Editing a nanobody against a Shimia DUF1127 protein

The target is a DUF1127 domain-containing protein from unclassified Shimia.

Target sequence: MAYAANSAPVAAPKASGFSAFIANLAERLRQYRVYRETYNELSALSDRELNDLGLSRSMIRRLAIEASQDA

Starting nanobody, numbered sequentially: QVQLQESGGGLVQAGGSLRLSCAASGNLSSVLFMGWYRQAPGKEREFVASITPLGFTNYADSVKGRFTISRDNAKNTVYLQMNSLKPEDTAVYYCAVVQGYFGPGRRLTRYWGQGTQVTVSS

A model of the two together, with the target as the first chain:
Amino acid sequence: MAYAANSAPVAAPKASGFSAFIANLAERLRQYRVYRETYNELSALSDRELNDLGLSRSMIRRLAIEASQDA
Amino acid sequence: QVQLQESGGGLVQAGGSLRLSCAASGNLSSVLFMGWYRQAPGKEREFVASITPLGFTNYADSVKGRFTISRDNAKNTVYLQMNSLKPEDTAVYYCAVVQGYFGPGRRLTRYWGQGTQVTVSS
Repeated sequence: MAYAANSAPVAAPKASGFSAFIANLAERLRQYRVYRETYNELSALSDRELNDLGLSRSMIRRLAIEASQDA
Repeated sequence: QVQLQESGGGLVQAGGSLRLSCAASGNLSSVLFMGWYRQAPGKEREFVASITPLGFTNYADSVKGRFTISRDNAKNTVYLQMNSLKPEDTAVYYCAVVQGYFGPGRRLTRYWGQGTQVTVSS
């Protein structure tokens, strides 16, 4: 049995603190999904396709990070 | 659906300047970057310049030092300041928006404007 982390209760009258924590985790997951899908889609482009967009492979990570923050 | 409206093209003498504008409207969620491309007669469309929402710019080697891309975040508008123009810059200039992933079923999508003619006489 794990140590008592799950017995450290979120106070019932202040469920907003735990709810805010969960909402922040959900937002981080959403951002990661946007990052990963953007990164994967750009990475799957050929060198010619990237050049047609005016991109280099070195820009892909930055574009994916920016997309995750704007989404 | 994204709509792009270019303006600012025209006829100018070599060494002169022009400023192009591109106003974007419609569903502008998840924009990766906006940019300018050009197509001269008998040639393929080529990249000119791009700018990301956070202001990072990229330029084709042929225009570095002469062209500057900028944006007005409040108006969803990008500008291309073209200085020291050469006859070789003569082309139809197209604005583009590239949108990325923002949910299931979404894919990288590029939208084009109708283009604006830039003619540089010698």

All structures and binding effects here are computed predictions, not measurements.

The first design makes the edit V98P in the binder's CDR3, where Val98 only grazes target Leu53. Is binding preserved, improved, or reduced? Prediction: Greatly reduced. No reliable bound pose emerges. Proline removes a backbone NH and restricts the chain, so it may distort the base of the loop. The starting nanobody remains the current lead.

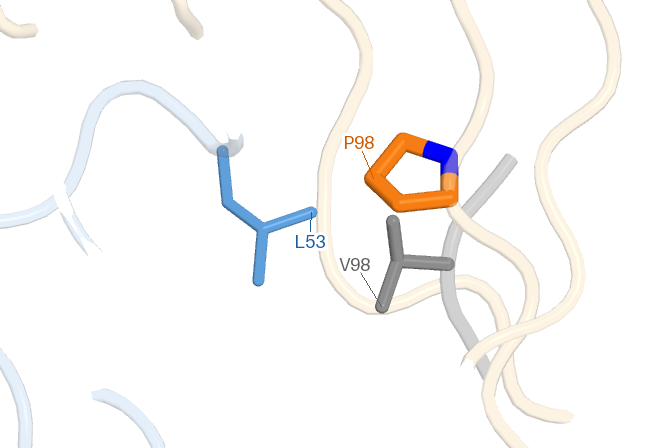
V98P beside target Leu53, with the old side chain gray, the new one orange and the target blue. Only one of the repeated predictions is pictured each time, with dashes for its possible hydrogen bonds; the text follows the consensus of the predictions, so the two can differ.

Binder Asn58 in CDR2 hydrogen-bonds to the backbone of target Gly54 and rests on Met59. Binder Arg110 in CDR3 does the same with target Asp52 and Leu53. Would N58D/R110K be a step backward? Prediction: Yes, binding worsens. The complex cannot be placed with confidence. Both edits look conservative, but aspartate lacks asparagine's hydrogen-bond donor and lysine lacks arginine's broad, flat tip. Either could be responsible.

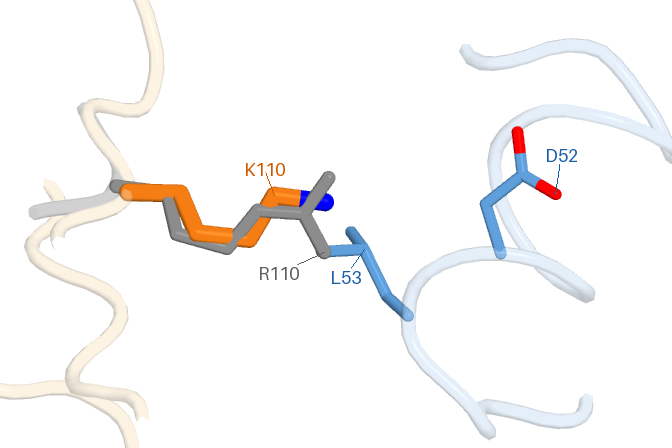
R110K with target Asp52 and Leu53.

T52H/F56R/N58Y changes CDR2, where Thr52 hydrogen-bonds to target Glu66, Phe56 lies against target Arg62, and Asn58 meets target Gly54 and Met59. Which label fits: beneficial, detrimental, or neutral? Prediction: Strongly detrimental. There is no dependable pose. Larger rings may crowd the site, and the new arginine may repel target Arg62, but these effects cannot be separated.

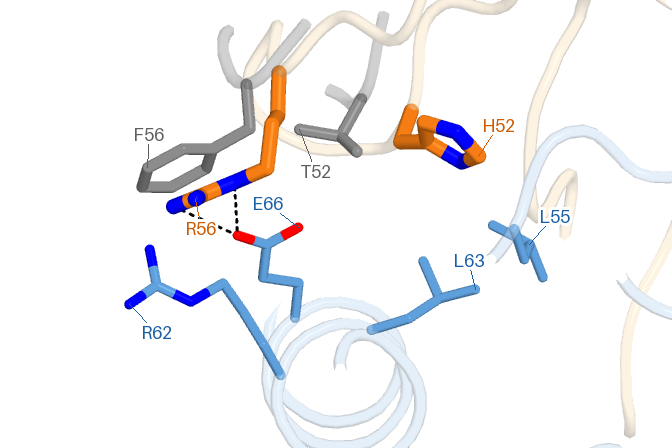
F56R and T52H with target Leu55, Arg62, Leu63 and Glu66.

Binder Leu32 in CDR1 sits against target Thr38, while Arg106 in CDR3 brushes target Glu41. Would L32M/R106Y count as affinity-maturing? Prediction: No, it sharply erodes affinity. With no convincing complex to inspect, it is unclear whether the flexible methionine, the bulky tyrosine or both are at fault.

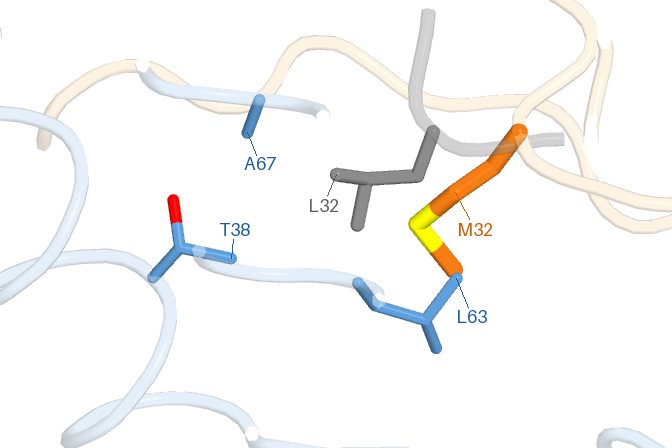
L32M with target Thr38, Leu63 and Ala67.

L32N changes only the binder leucine that touches target Thr38. Is binding preserved, improved, or reduced? Prediction: Greatly reduced. Again the pose is uncertain. Asparagine is close to leucine in size but polar, which suggests that this spot needs a hydrophobic side chain.

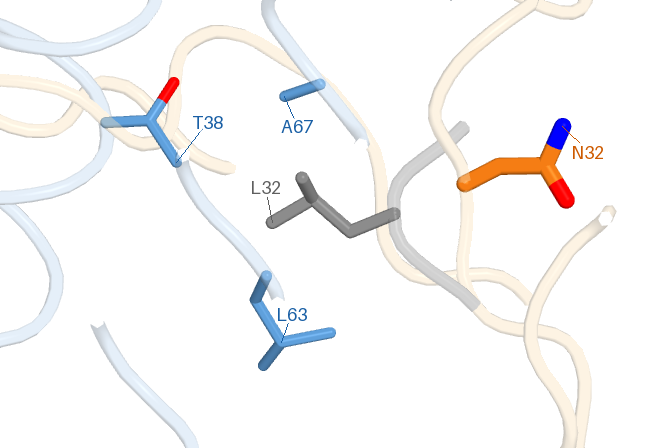
L32N laid onto the earlier design's pose, with target Thr38, Leu63 and Ala67.

Phe102 in the binder's CDR3 makes no lasting contact with the target. Would F102Y, which adds a hydroxyl to its ring, be a step backward? Prediction: No, a step forward. Tyr102 has no steady partner either, although binder Leu32 now also reaches target Leu42. The benefit may be indirect, as no contact at the edited position explains it. This design becomes the current lead.

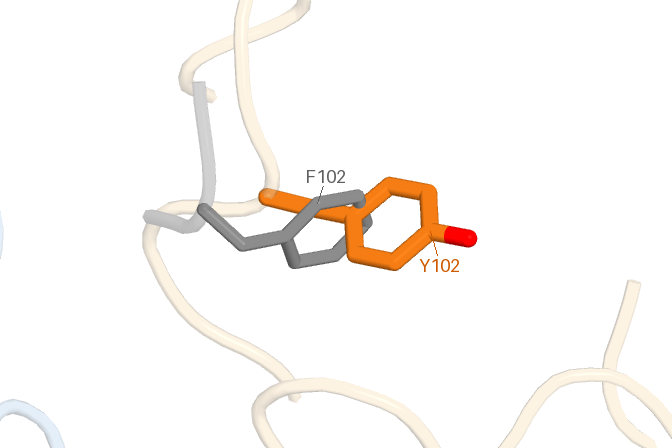
F102Y, with no target residue near enough to draw.

S30A/T52D/R110H spans the three CDRs. Binder Ser30 has no regular contact, Thr52 hydrogen-bonds to target Glu66, and Arg110 holds target Asp52 and Leu53. Is the set beneficial, detrimental, or neutral? Prediction: Strongly detrimental. No trustworthy pose results. An aspartate beside target Glu66 would bring like charges together, a plausible cause, though the other edits may contribute.

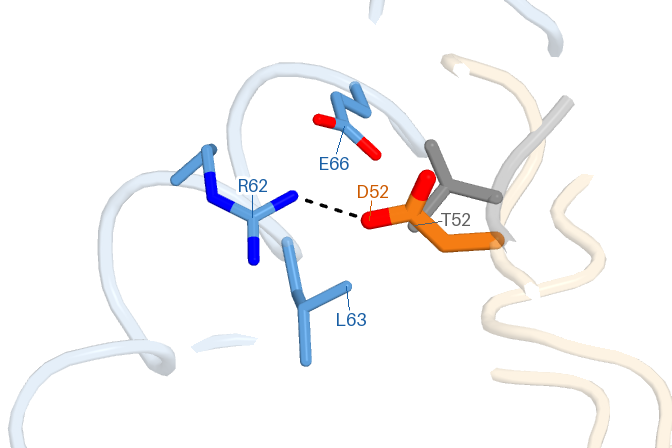
T52D with target Arg62, Leu63 and Glu66.

R106P replaces the CDR3 arginine that skims target Glu41. Would this be an affinity-maturing change? Prediction: No, it erodes affinity. Pro106 finds no stable contact. Binder Arg107 and Leu108 gain packing against target Glu41 and Leu45 respectively, while binder Leu32 loses target Leu42. In this version of the loop, proline seems to shift contacts around without adding any itself.

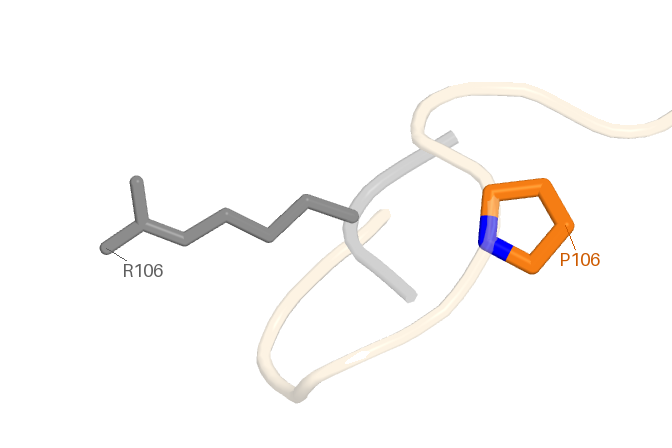
R106P, with the old binder laid onto the new pose and no target residue near enough to draw.

Gly100 in the binder's CDR3 has no side chain and no steady target contact. Is binding preserved, improved, or reduced following G100Y? Prediction: Reduced. Tyr100 presses against target Glu37, Thr38 and Glu41, but binder Leu32 loses target Thr38, and binder Tyr101 loses target Val34 and Glu37. The rigid ring appears to reach the helix at too great a cost to its neighbors.

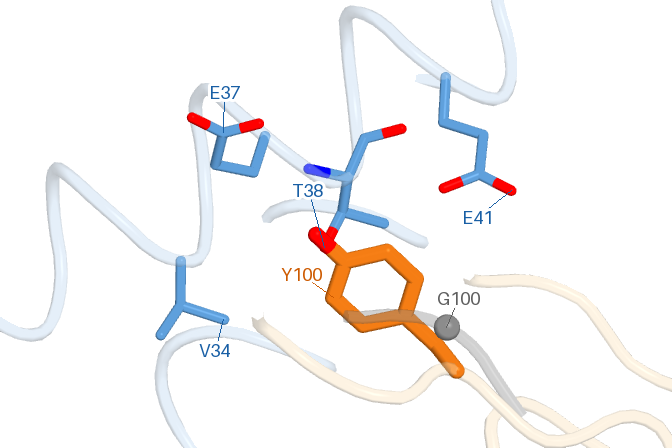
G100Y with target Val34, Glu37, Thr38 and Glu41.

G100H/R110G edits the same glycine along with binder Arg110, which contacts target Leu53 and the backbone of Asp52. Would this be a step backward? Prediction: Yes, binding worsens greatly. His100 meets target Glu37, Thr38 and Glu41, hydrogen-bonding to Thr38, while Gly110 holds nothing. Binder Tyr102 gains target Val34, and Arg107 forms a salt bridge with target Glu41. However, binder Tyr101 loses target Val34 and Glu37, and Leu108 loses its backbone hydrogen bond to target Glu41. Removing Arg110 may outweigh the gains, or a ring may fit poorly at position 100.

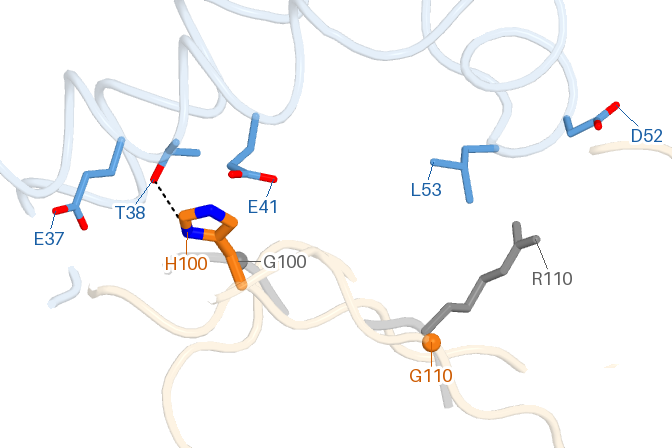
G100H/R110G with target Glu37, Thr38, Glu41, Asp52 and Leu53.

Leu54 in the binder's CDR2 leans on target Glu66. Which label suits L54N: beneficial, detrimental, or neutral? Prediction: Detrimental. Asn54 still touches that glutamate, so the contacts do not explain the drop. Perhaps its amide gives up some water without gaining a hydrogen bond in return.

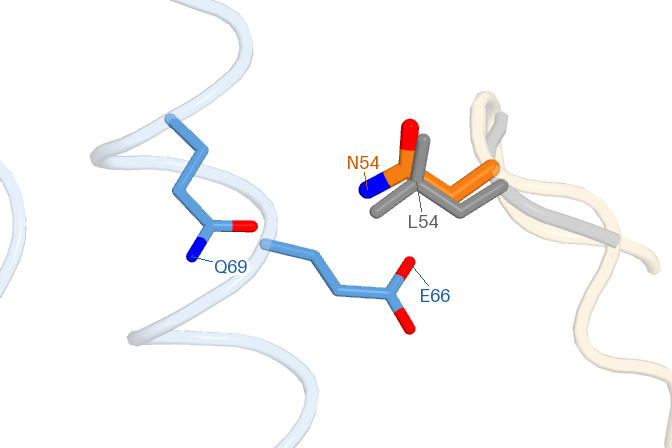
L54N with target Glu66 and Gln69.

In CDR2, binder Phe56 covers target Arg62, and Asn58 engages target Gly54 and Met59. Would F56Q/N58V mature affinity? Prediction: No, it erodes affinity severely. Gln56 only grazes target Arg62 and Glu66, and Val58 scarcely reaches target Gly54 and Met59. The aromatic packing and the hydrogen bond to the target backbone disappear together, and either loss could matter.

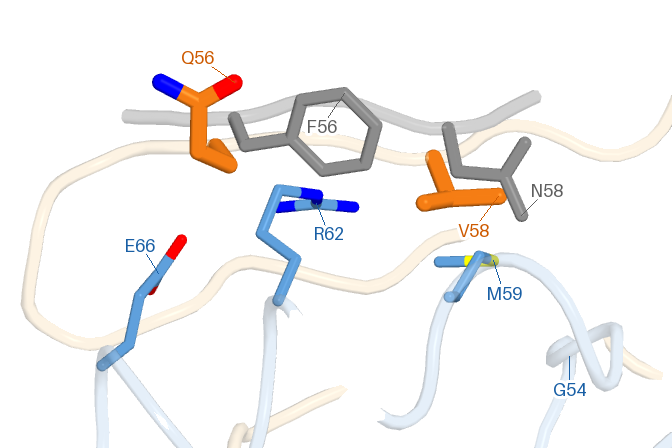
F56Q/N58V with target Gly54, Met59, Arg62 and Glu66.

G100M/R106P returns to CDR3, where Gly100 has no steady partner and Arg106 lightly touches target Glu41. Is binding preserved, improved, or reduced? Prediction: Improved. Met100 lies along target Glu37, Thr38 and Glu41, and Pro106 now rests on target Glu37. Binder Tyr102 takes over target Val34 and Glu37 from Tyr101 and hydrogen-bonds to target Thr38, while binder Leu108 loses its backbone bond to target Glu41.

Since R106P alone does worse, the gain seems to need methionine, by itself or together with proline. Its flexible chain may follow the helix better than a ring can. Both edits join F102Y in the current lead.

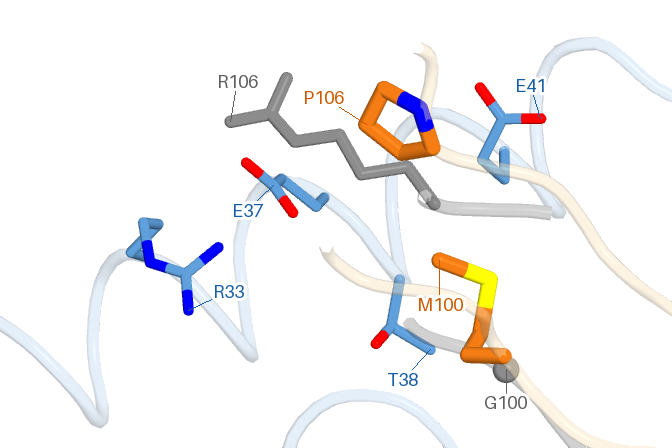
G100M/R106P with target Arg33, Glu37, Thr38 and Glu41.

Binder Ser30 in CDR1 and Gly105 in CDR3 have no consistent target contacts, and Arg107 just brushes target Glu41. Would S30N/G105P/R107Q be a step backward? Prediction: No, a step forward. Asn30 grazes target Ala71, Pro105 stays clear, and Gln107 keeps the faint touch on target Glu41. These contacts explain little. Proline might steady the loop, but no single edit can be credited. All three enter the current lead.

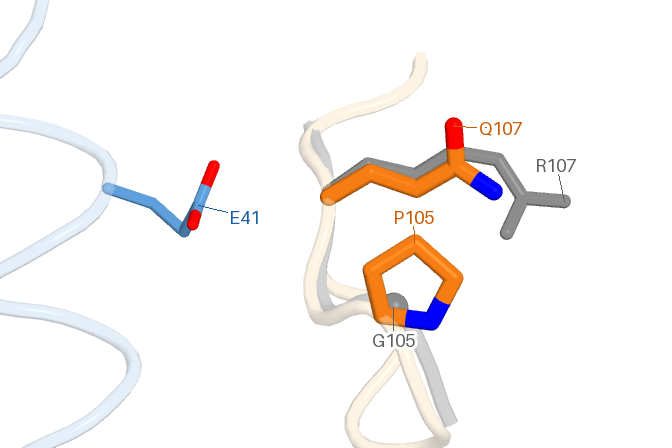
R107Q and G105P with target Glu41.

In the current lead, CDR1 residue Phe33 nestles against target Leu55 and Leu63. Is F33L beneficial, detrimental, or neutral? Prediction: Detrimental. Leu33 keeps both partners, but binder framework residue Tyr37 moves its packing and hydrogen bond from target Leu53 to Asp52. Binder Arg110 gains a salt bridge with that aspartate, and Met100 loses target Thr38. The smaller side chain probably fills this hydrophobic patch less well, letting the interface shift.

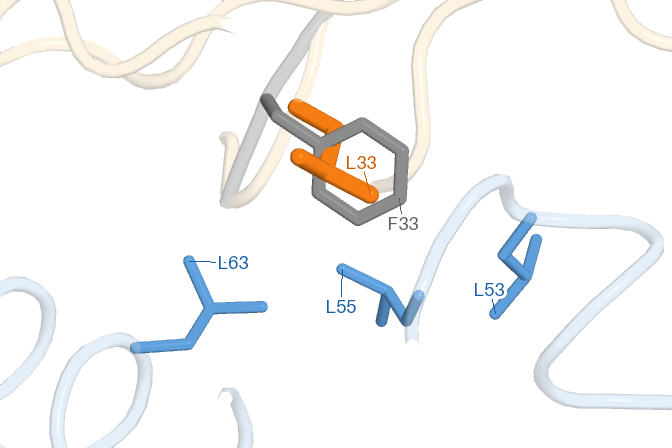
F33L with target Leu53, Leu55 and Leu63.

Binder Met100 spans target Glu37, Thr38 and Glu41. Its CDR3 neighbor Tyr102 packs against target Val34 and Glu37 and hydrogen-bonds to Thr38 and, through a backbone contact, Arg33. Would M100N/Y102S be affinity-maturing? Prediction: No, affinity falls steeply. Asn100 hydrogen-bonds to target Thr38, Ser102 hardly reaches target Glu37, and binder Phe33 loses target Leu63. Small polar side chains apparently cannot replace the pair's broad coverage of the helix.

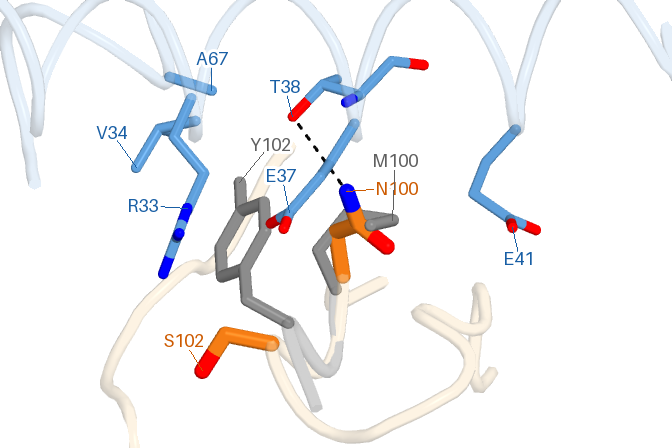
M100N/Y102S with target Arg33, Val34, Glu37, Thr38, Glu41 and Ala67.

In the current lead, CDR2 residue Leu54 both packs against target Glu66 and bonds to it through its own backbone. Is binding preserved, improved, or reduced following L54G? Prediction: Preserved. Gly54 loses the packing but keeps the hydrogen bond. The leucine side chain therefore looks dispensable, and the L54N penalty more likely comes from something asparagine introduces. The current lead keeps Leu54.

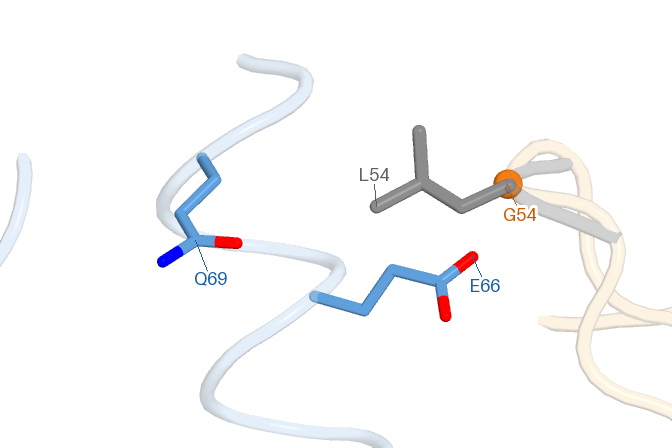
L54G with target Glu66 and Gln69.

Pro104 in the binder's CDR3 has no persistent contact with the target. Would P104S be a step backward? Prediction: No, more like standing still. Ser104 also stays off the target, suggesting that the loop does not depend on proline here. The edit is not carried forward.

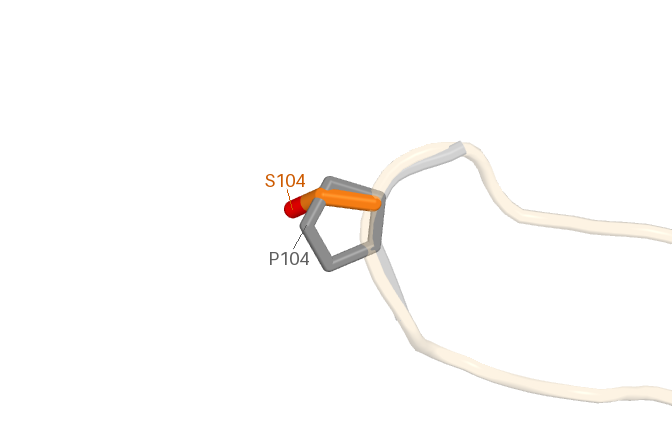
P104S, with no target residue near enough to draw.

The best design overall carries S30N/G100M/F102Y/G105P/R106P/R107Q. It is predicted to bind far better than the starting nanobody, and its interface is modelled with confidence.

Final sequence: QVQLQESGGGLVQAGGSLRLSCAASGNLSNVLFMGWYRQAPGKEREFVASITPLGFTNYADSVKGRFTISRDNAKNTVYLQMNSLKPEDTAVYYCAVVQMYYGPPPQLTRYWGQGTQVTVSS

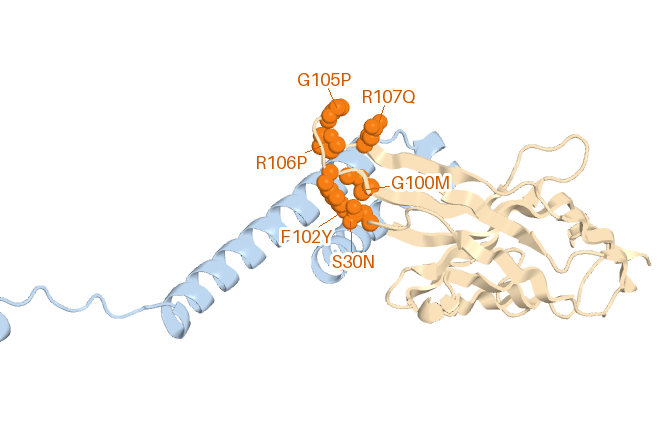
The final complex, with the target pale blue, the binder pale orange and side chains that differ from the start as orange spheres.

Along the target helix from Arg33 to Leu42, the predictions favor broad, largely hydrophobic coverage. The binder supplies a flexible Met100, a Tyr102 that both packs and hydrogen-bonds, and Pro106 when Met100 accompanies it. Binder Leu32 sits on target Thr38 and Leu42, and Leu108 extends the coverage to target Leu45.

Around target Leu53 to Leu55 and the following helix, the predictions favor the original binder residues: aromatic Phe33 on target Leu55 and Leu63, aromatic Phe56 on target Arg62, the Asn58 amide at the backbone of target Gly54, and small, neutral Thr52 at target Glu66. Binder Arg110 rests on target Leu53, and every design that replaces it does worse, although positions 52, 56, 58 and 110 are only tested alongside other edits. Framework residues Tyr37, Phe47 and Glu44, never edited, meet target Leu53, Gly54 and Arg48 respectively.

In the binder, the predictions tolerate glycine at 54 and serine at 104. They disfavor proline at 98, asparagine at 32 or 54, leucine at 33, the rings tried at 100, and small polar residues at 100 and 102 together.